A tryptophan on a β-strand, with aliphatic side chains, a lysine and an arginine nearby, marked the modelled binding site on the target, a DUF2380 domain-containing protein from Methylobacteriaceae. The binder was a 115-residue nanobody. All structures and binding outcomes described here were computed, and none was measured.

Target sequence: MVVLPIKLLDTSGEPTDQTSEHTERLARLADGLATNLTRSGLYRATVLPADNLRQDCPSEAVACLLKAAQTRGAELILVGVVHKSSTLIMQLWARLVDARSGQDLYSRDLNFRGDTDESWQRAERFLVAEIRDETIKVHGK

Starting nanobody: QLQLVESGGGLVQAGGSMRLSCAASRHYPLDYMGWHRQAPGKQRELVAKIGATVAEYADSVKGRFTISRDNTKNTVYLQMNSLKVEDTAVYYCAADWPYFIDRYWGQGTQVTVSS

In silico complex, binder last:
């Protein structure tokens, strides 16, 4: 599994510059997803570093992203987007994608309140649990 | 699945105005929303697109068309003023997901400008 850098879409209109806090939280979220999914024993998950993504797929075209994941020996791509729609209303959108076909295997949208380290960590833990439960069902067949 | 629902097309006289609307079926985190058009026998072309705040226009419509976006409704609008016969086309709503540049298309709406 390759975890792509998590993107932020900020449509809140909040005037406070939060770029530093968001950059750190986005990086921790990607690293936390990779670490905790690997710790589950169901995946070998690694983050695709943003510099490598920019070098390998500057346009982020689907075919390029699929090839980049395949070159790294990954069968799965985890795609995440955090959407800040107000000062307190947050969403974490996640997709688990087949690296060969580009097909969505799993899609989840999570609402969470607050733009804090704690609220982002709770959203991370919930997403990890959701992905682990989905994988257990597929493998347990 | 994301669906784009277009409204507002029809028949208008040259020099007239028309407003197109397009709503996404769900509150998706979309990077860009916009409009393309296809006249009979021509290739589909970009008309206007808007991200979070920045709009871009085709040269042929600058100063006549205005794109806007309501992020709370996940809806994009195209205000078309000073319409010309050459603006006659099928207008397609488009929306882009941040990763995997999957462009979602509406079914299109006919705009006909008569002289």

Residues were numbered sequentially along each chain, without an antibody numbering scheme. In the starting model, the binder's CDR1 met the target's strands through Y28 and P29, while CDR3 contributed W97, P98, Y99 and D102. Each round made one or two substitutions in the incumbent, the best design up to that point, and was judged against it.

Round 1 tested D102M in CDR3, where the aspartate had formed a salt bridge with target R95. Introduced into this binder, the substitution was a predicted setback for binding. The variant could not be placed on the target with confidence, so its contacts were unknown. Methionine, which is nonpolar, may have been a poor match for this charged part of the surface.

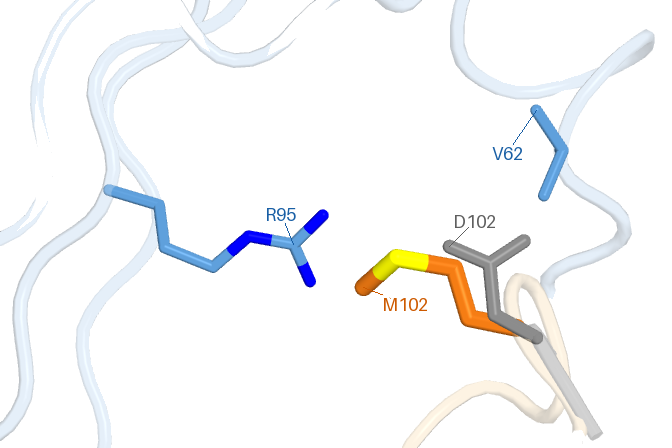
D102M laid onto the earlier design's pose, with the old side chain in gray, the new one in orange, and target V62 and R95 in blue. Throughout, dashed lines are the polar contacts of just the one model drawn; the text goes by what most predictions agree on, which may be fewer bonds.

Round 2 concerned Y99M. This CDR3 tyrosine had rested against target L4, K7, L53, E60, L65 and V79 and hydrogen-bonded to the backbone of target P5. Relative to the incumbent, predicted affinity was lowered, and no reliable pose emerged. Methionine is hydrophobic but lacks both the broad ring and the hydroxyl, which probably served to fill this pocket and engage its backbone.

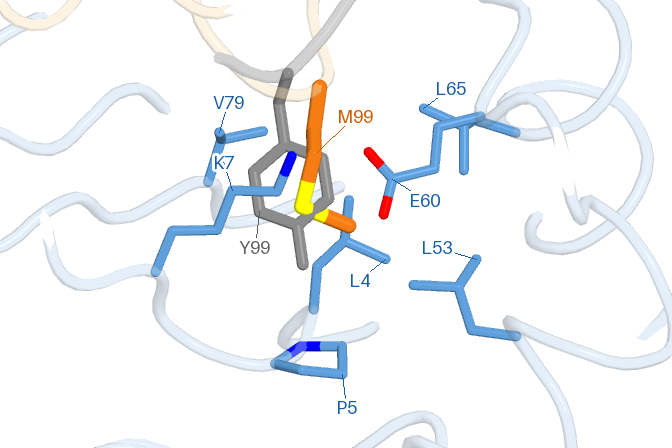
Y99M among target L4, P5, K7, L53, E60, L65 and V79.

Round 3 returned to the binder aspartate paired with target R95, this time with D102S. In our computational screen, the substitution was predicted to leave binding about unchanged, and the starting design stayed in place. The serine hydrogen-bonded to target D104, and binder I101 gained a contact with target L65. The salt bridge thus seemed replaceable, perhaps because serine, unlike methionine, could readily find another polar partner.

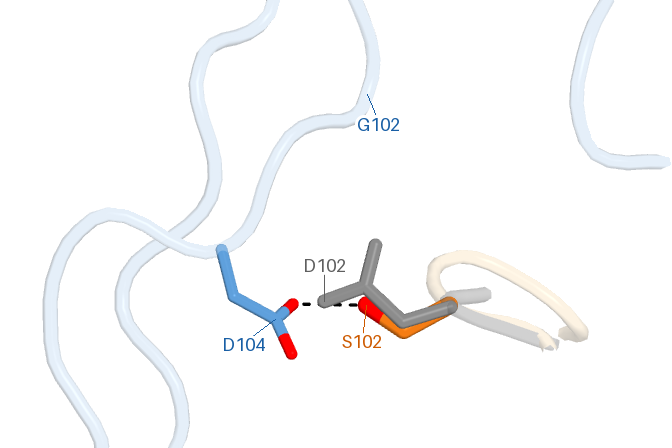
D102S beside target G102 and D104, with the old binder laid onto the new pose.

In round 4, P29I replaced a CDR1 proline that had lain against target L9, V81 and W93. The substitution set modelled binding back and left the pose uncertain. Since isoleucine is also nonpolar, the loss may have reflected proline's compact shape or its restraint of the loop backbone.

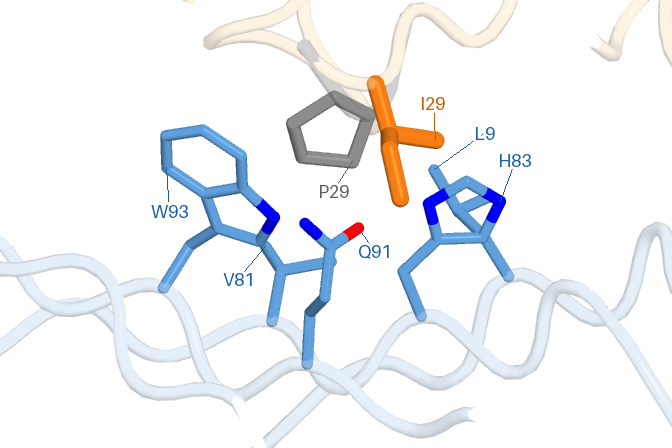
P29I laid onto the earlier design's pose, near target L9, V81, H83, Q91 and W93.

Round 5 considered A52L in CDR2, where alanine had made no consistent contact with the target. Predicted affinity rose greatly, and the variant became the incumbent. The leucine reached target L9, and binder H27 gained a backbone hydrogen bond to target H83. The longer side chain plausibly covered a hydrophobic spot beyond the reach of alanine's methyl group.

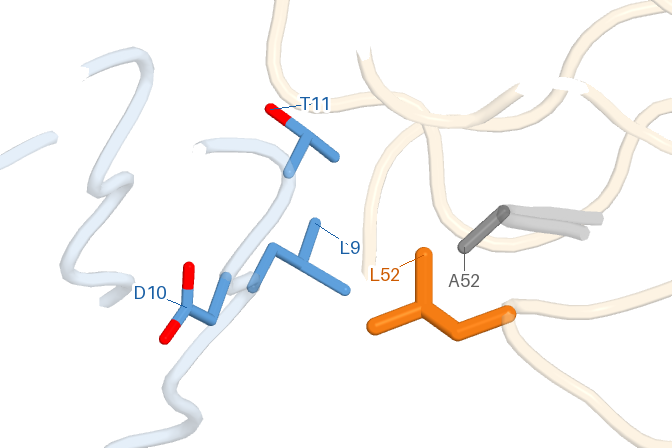
A52L beside target L9, D10 and T11.

Round 6 made D31L in the new incumbent, replacing a CDR1 aspartate that had formed a salt bridge with target K7. The substitution was predicted to weaken binding severely, and no dependable complex was obtained. Leucine resembles aspartate in shape but carries no charge, so loss of the pairing with lysine was the likely cause.

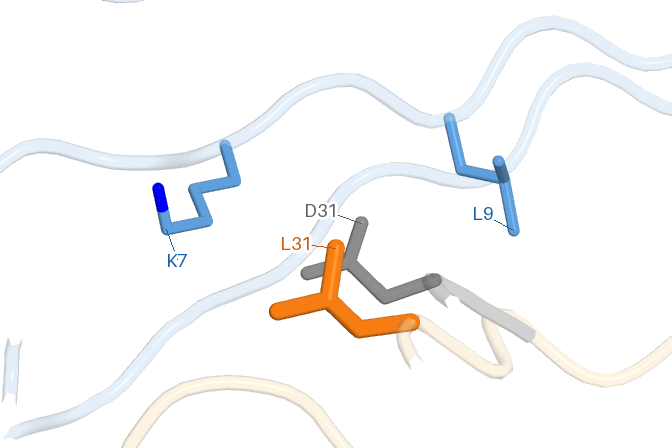
D31L beside target K7 and L9.

Round 7 introduced I101E in CDR3, where the isoleucine had touched target V79. In this binder, the change was a large setback for computed binding. The variant's position on the target remained unresolved. A carboxylate pressed against valine would give up water without gaining a polar partner, which could account for the penalty.

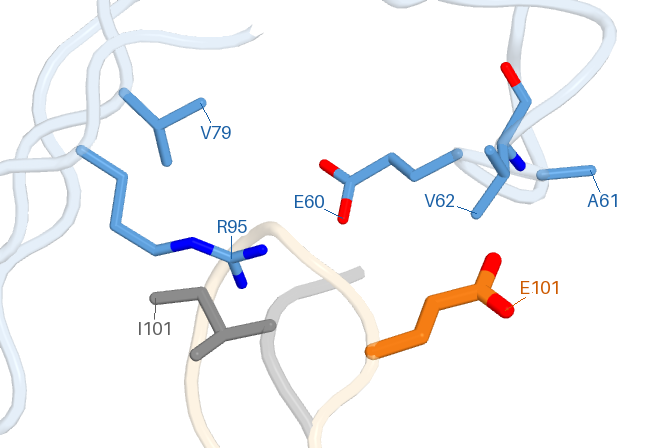
I101E laid onto the earlier design's pose, near target E60, A61, V62, V79 and R95.

Round 8 examined I101D, at the same contact with target V79. Compared with the incumbent, predicted affinity fell sharply. The aspartate only grazed target V62, binder F100 came to lie against target V79, and binder P98 lost its contact with target L9. With acids of two lengths faring poorly, the position appeared to call for a nonpolar side chain.

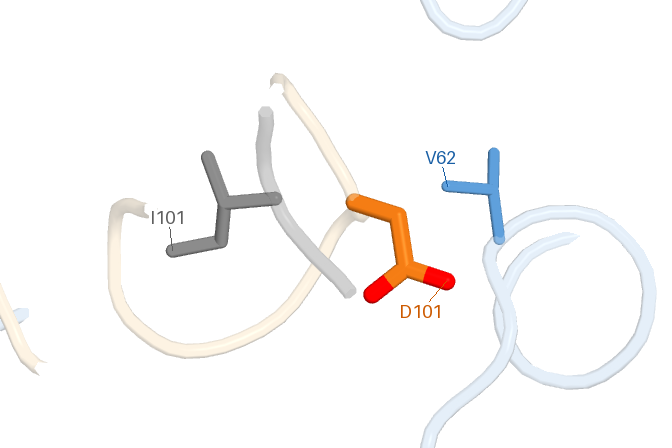
I101D near target V62, with the old binder laid onto the new pose.

Round 9 tried I101L, again replacing the isoleucine that had met target V79. In our screen, it was predicted to strengthen binding greatly, and it was carried forward with A52L. Leucine kept the contact with target V79 and also reached target V62 and R95. The two side chains are isomers, so the gain probably came from shape: branching one carbon farther from the backbone may have let leucine fit between the target's helix and strands.

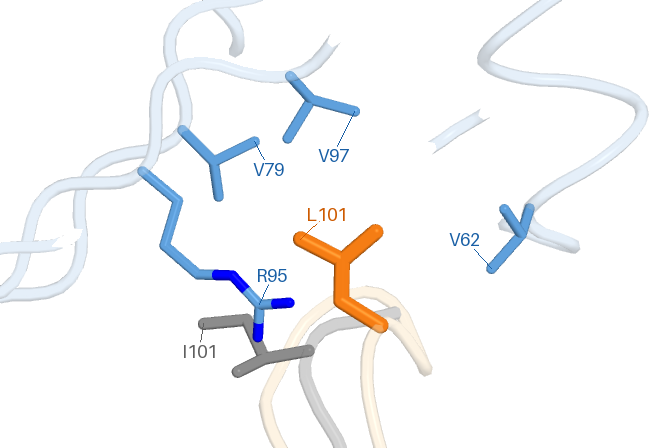
I101L among target V62, V79, R95 and V97.

Round 10 introduced P29L at the binder proline, which in this incumbent lay against target H83 and W93. The substitution was a major predicted setback and yielded no trustworthy pose. Together with P29I, it suggested that a larger aliphatic side chain could not stand in for the proline ring.

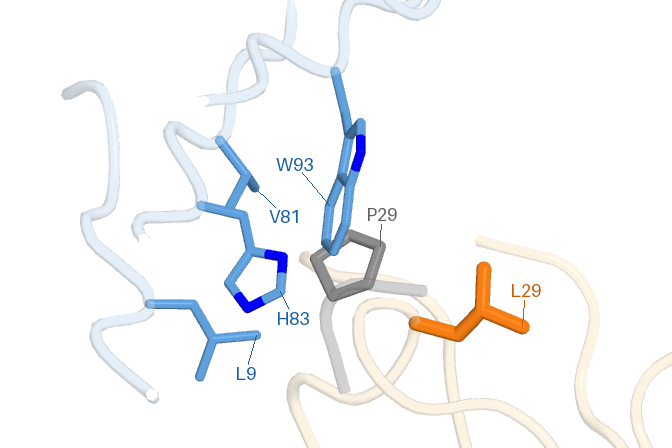
P29L near target L9, V81, H83 and W93.

Round 11 combined D31E and L52D. The binder's aspartate had paired with target K7, and its leucine had covered target L9. Predicted affinity was neither clearly raised nor lowered, and the incumbent was retained. Binder E31 kept the salt bridge and also lay along target K7, though close to the like charge of target E60, while binder D52 made no lasting contact. Given the earlier effect of A52L, the contacts did not readily explain this tolerance. The two substitutions may have offset each other, but neither was tested alone.

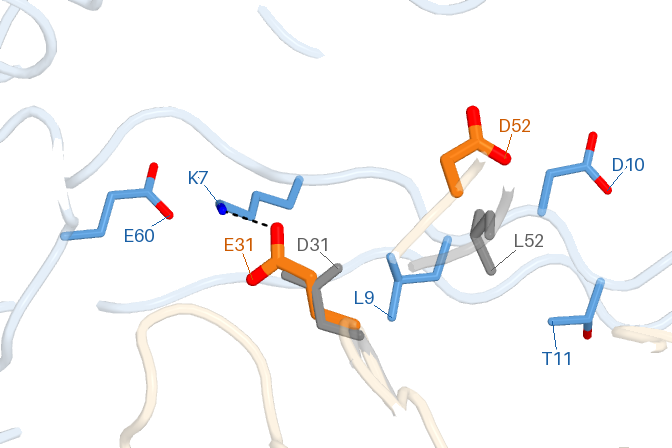
D31E and L52D with target K7, L9, D10, T11 and E60.

Round 12 tested H27N in CDR1, where histidine had hydrogen-bonded to target Q91 and D109 and leaned on target W93. The substitution was predicted to leave binding essentially unchanged and was not kept. Asparagine instead formed a hydrogen bond with target S85, suggesting that this part of the site offered alternative polar partners.

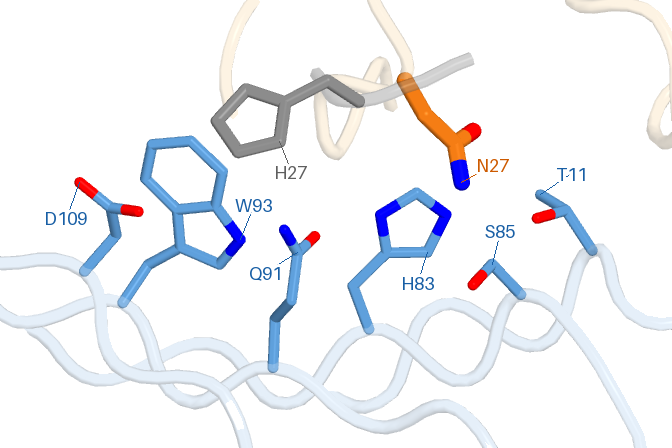
H27N with target T11, H83, S85, Q91, W93 and D109.

In round 13, Y99E replaced the binder tyrosine, still enclosed by target L4, K7, L53, E60, L65 and V79 and bonded to the backbone of target P5. For modelled binding, this was a severe setback. No pose could be assigned with confidence. Like methionine, glutamate removed the ring, and it would also have brought a negative charge into a largely nonpolar pocket beside target E60.

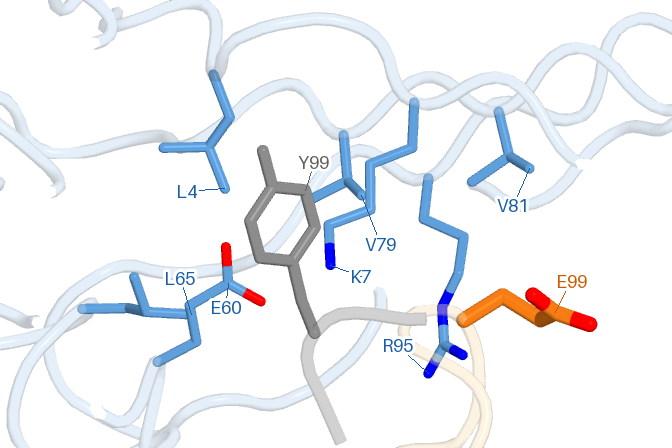
Y99E laid onto the earlier design's pose, among target L4, K7, E60, L65, V79, V81 and R95.

Round 14 paired D31E with F100Q. Binder D31 had formed its salt bridge with target K7, and F100 in CDR3 had rested on target E60. Relative to the incumbent, predicted affinity was raised, and both substitutions were carried forward. The glutamate again lay along target K7 and paired with its charge, despite the nearby target E60, while the glutamine hydrogen-bonded to the backbone of target S59. An amide may have suited this polar target loop better than a phenyl ring, but the gain could not be assigned to either substitution alone.

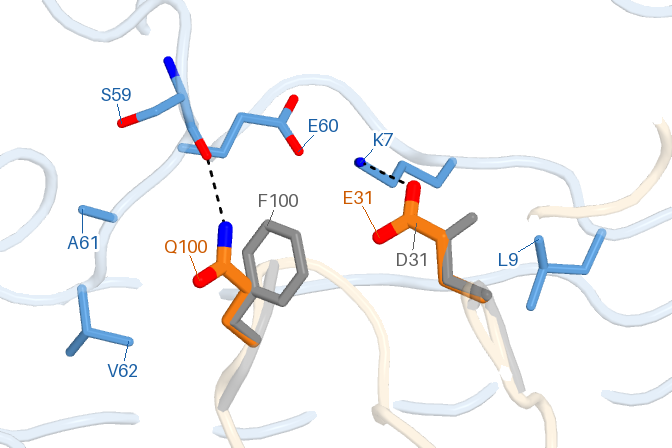
D31E and F100Q with target K7, L9, S59, E60, A61 and V62.

Round 15 made H27W and W97E together. Binder H27 had hydrogen-bonded to target Q91 and touched target W93, while binder W97 had spanned target V79, V81, W93 and R95. In the screen, the pair was predicted to weaken binding greatly. The new tryptophan contacted target H83 and Q91, with a hydrogen bond to the former, and the glutamate formed a salt bridge with target R95. Binder P98 gained a contact with target K7, and binder P29 lost one with target H83. Uncovering the hydrophobic strand surface plausibly cost more than the salt bridge returned, although the two substitutions were not separated.

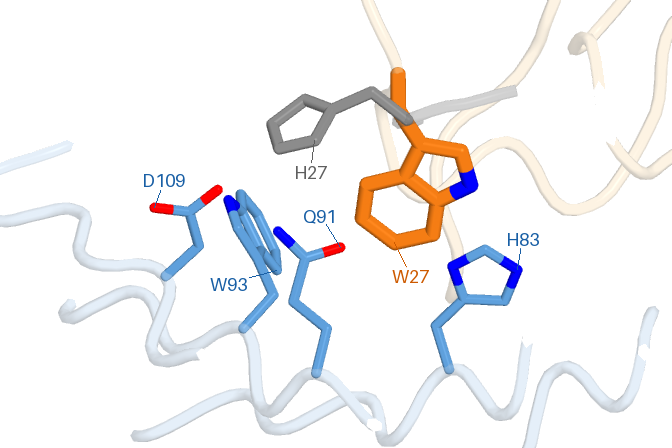
H27W near target H83, Q91, W93 and D109.

Round 16 introduced Y28F in CDR1, where the tyrosine had only brushed target H83 and W93. In this binder it was a neutral change for predicted binding, and the incumbent stood. Phenylalanine settled against target W93, but binder H27 lost its contacts with target Q91 and W93, and binder P29 lost its contact with target V81. The loop seemed to have traded one set of interactions for another of similar worth.

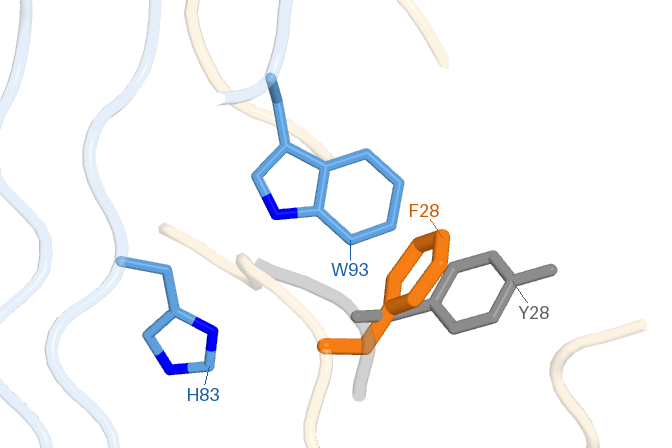
Y28F beside target H83 and W93.

The best design overall was the incumbent from round 14, which carried D31E, A52L, F100Q and I101L. It was predicted to bind far better than the starting nanobody, and its interface was modelled with confidence.

Final nanobody: QLQLVESGGGLVQAGGSMRLSCAASRHYPLEYMGWHRQAPGKQRELVAKIGLTVAEYADSVKGRFTISRDNTKNTVYLQMNSLKVEDTAVYYCAADWPYQLDRYWGQGTQVTVSS

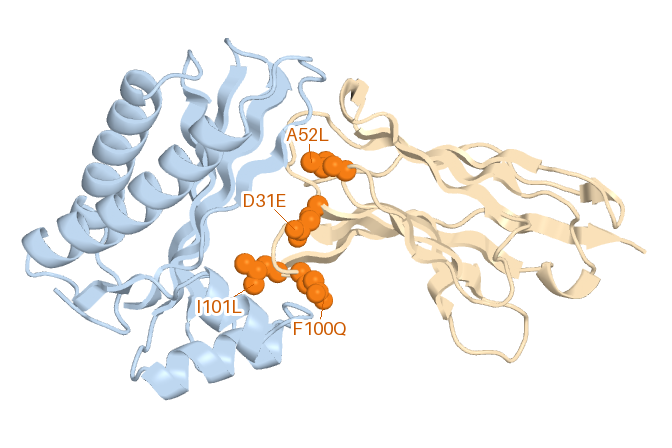
The whole final complex, with the target in pale blue, the binder in pale orange and the side chains that differ from the start as orange spheres.

Taken together, the predictions favored a binder that covered the target's nonpolar strand surface with closely fitting side chains, mostly from CDR3. At binder position 99 they favored tyrosine, whose ring occupied a leucine-rich pocket while the residue hydrogen-bonded to the backbone of target P5. At 101 they favored leucine, against target V62, V79 and R95, and at 29 proline, against target W93. Binder W97 and P98 completed this cover, although the former was changed only in a pair and the latter never. At binder position 52, leucine reaching target L9 was much preferred to alanine, with the caveat that aspartate was tolerated there alongside D31E.

Around this core, the predictions favored an acidic residue at binder position 31 to meet target K7, and a small polar one, aspartate or serine, at 102. Glutamine at binder position 100, bonded to the backbone of target S59, was favored in combination with binder E31, while binder positions 27 and 28 accepted modest substitutions without benefit. The changes to avoid in the binder, on these predictions, were acids at 99 or 101, methionine at 99 or 102, leucine at 31, larger aliphatic residues at 29, and the pairing of H27W with W97E.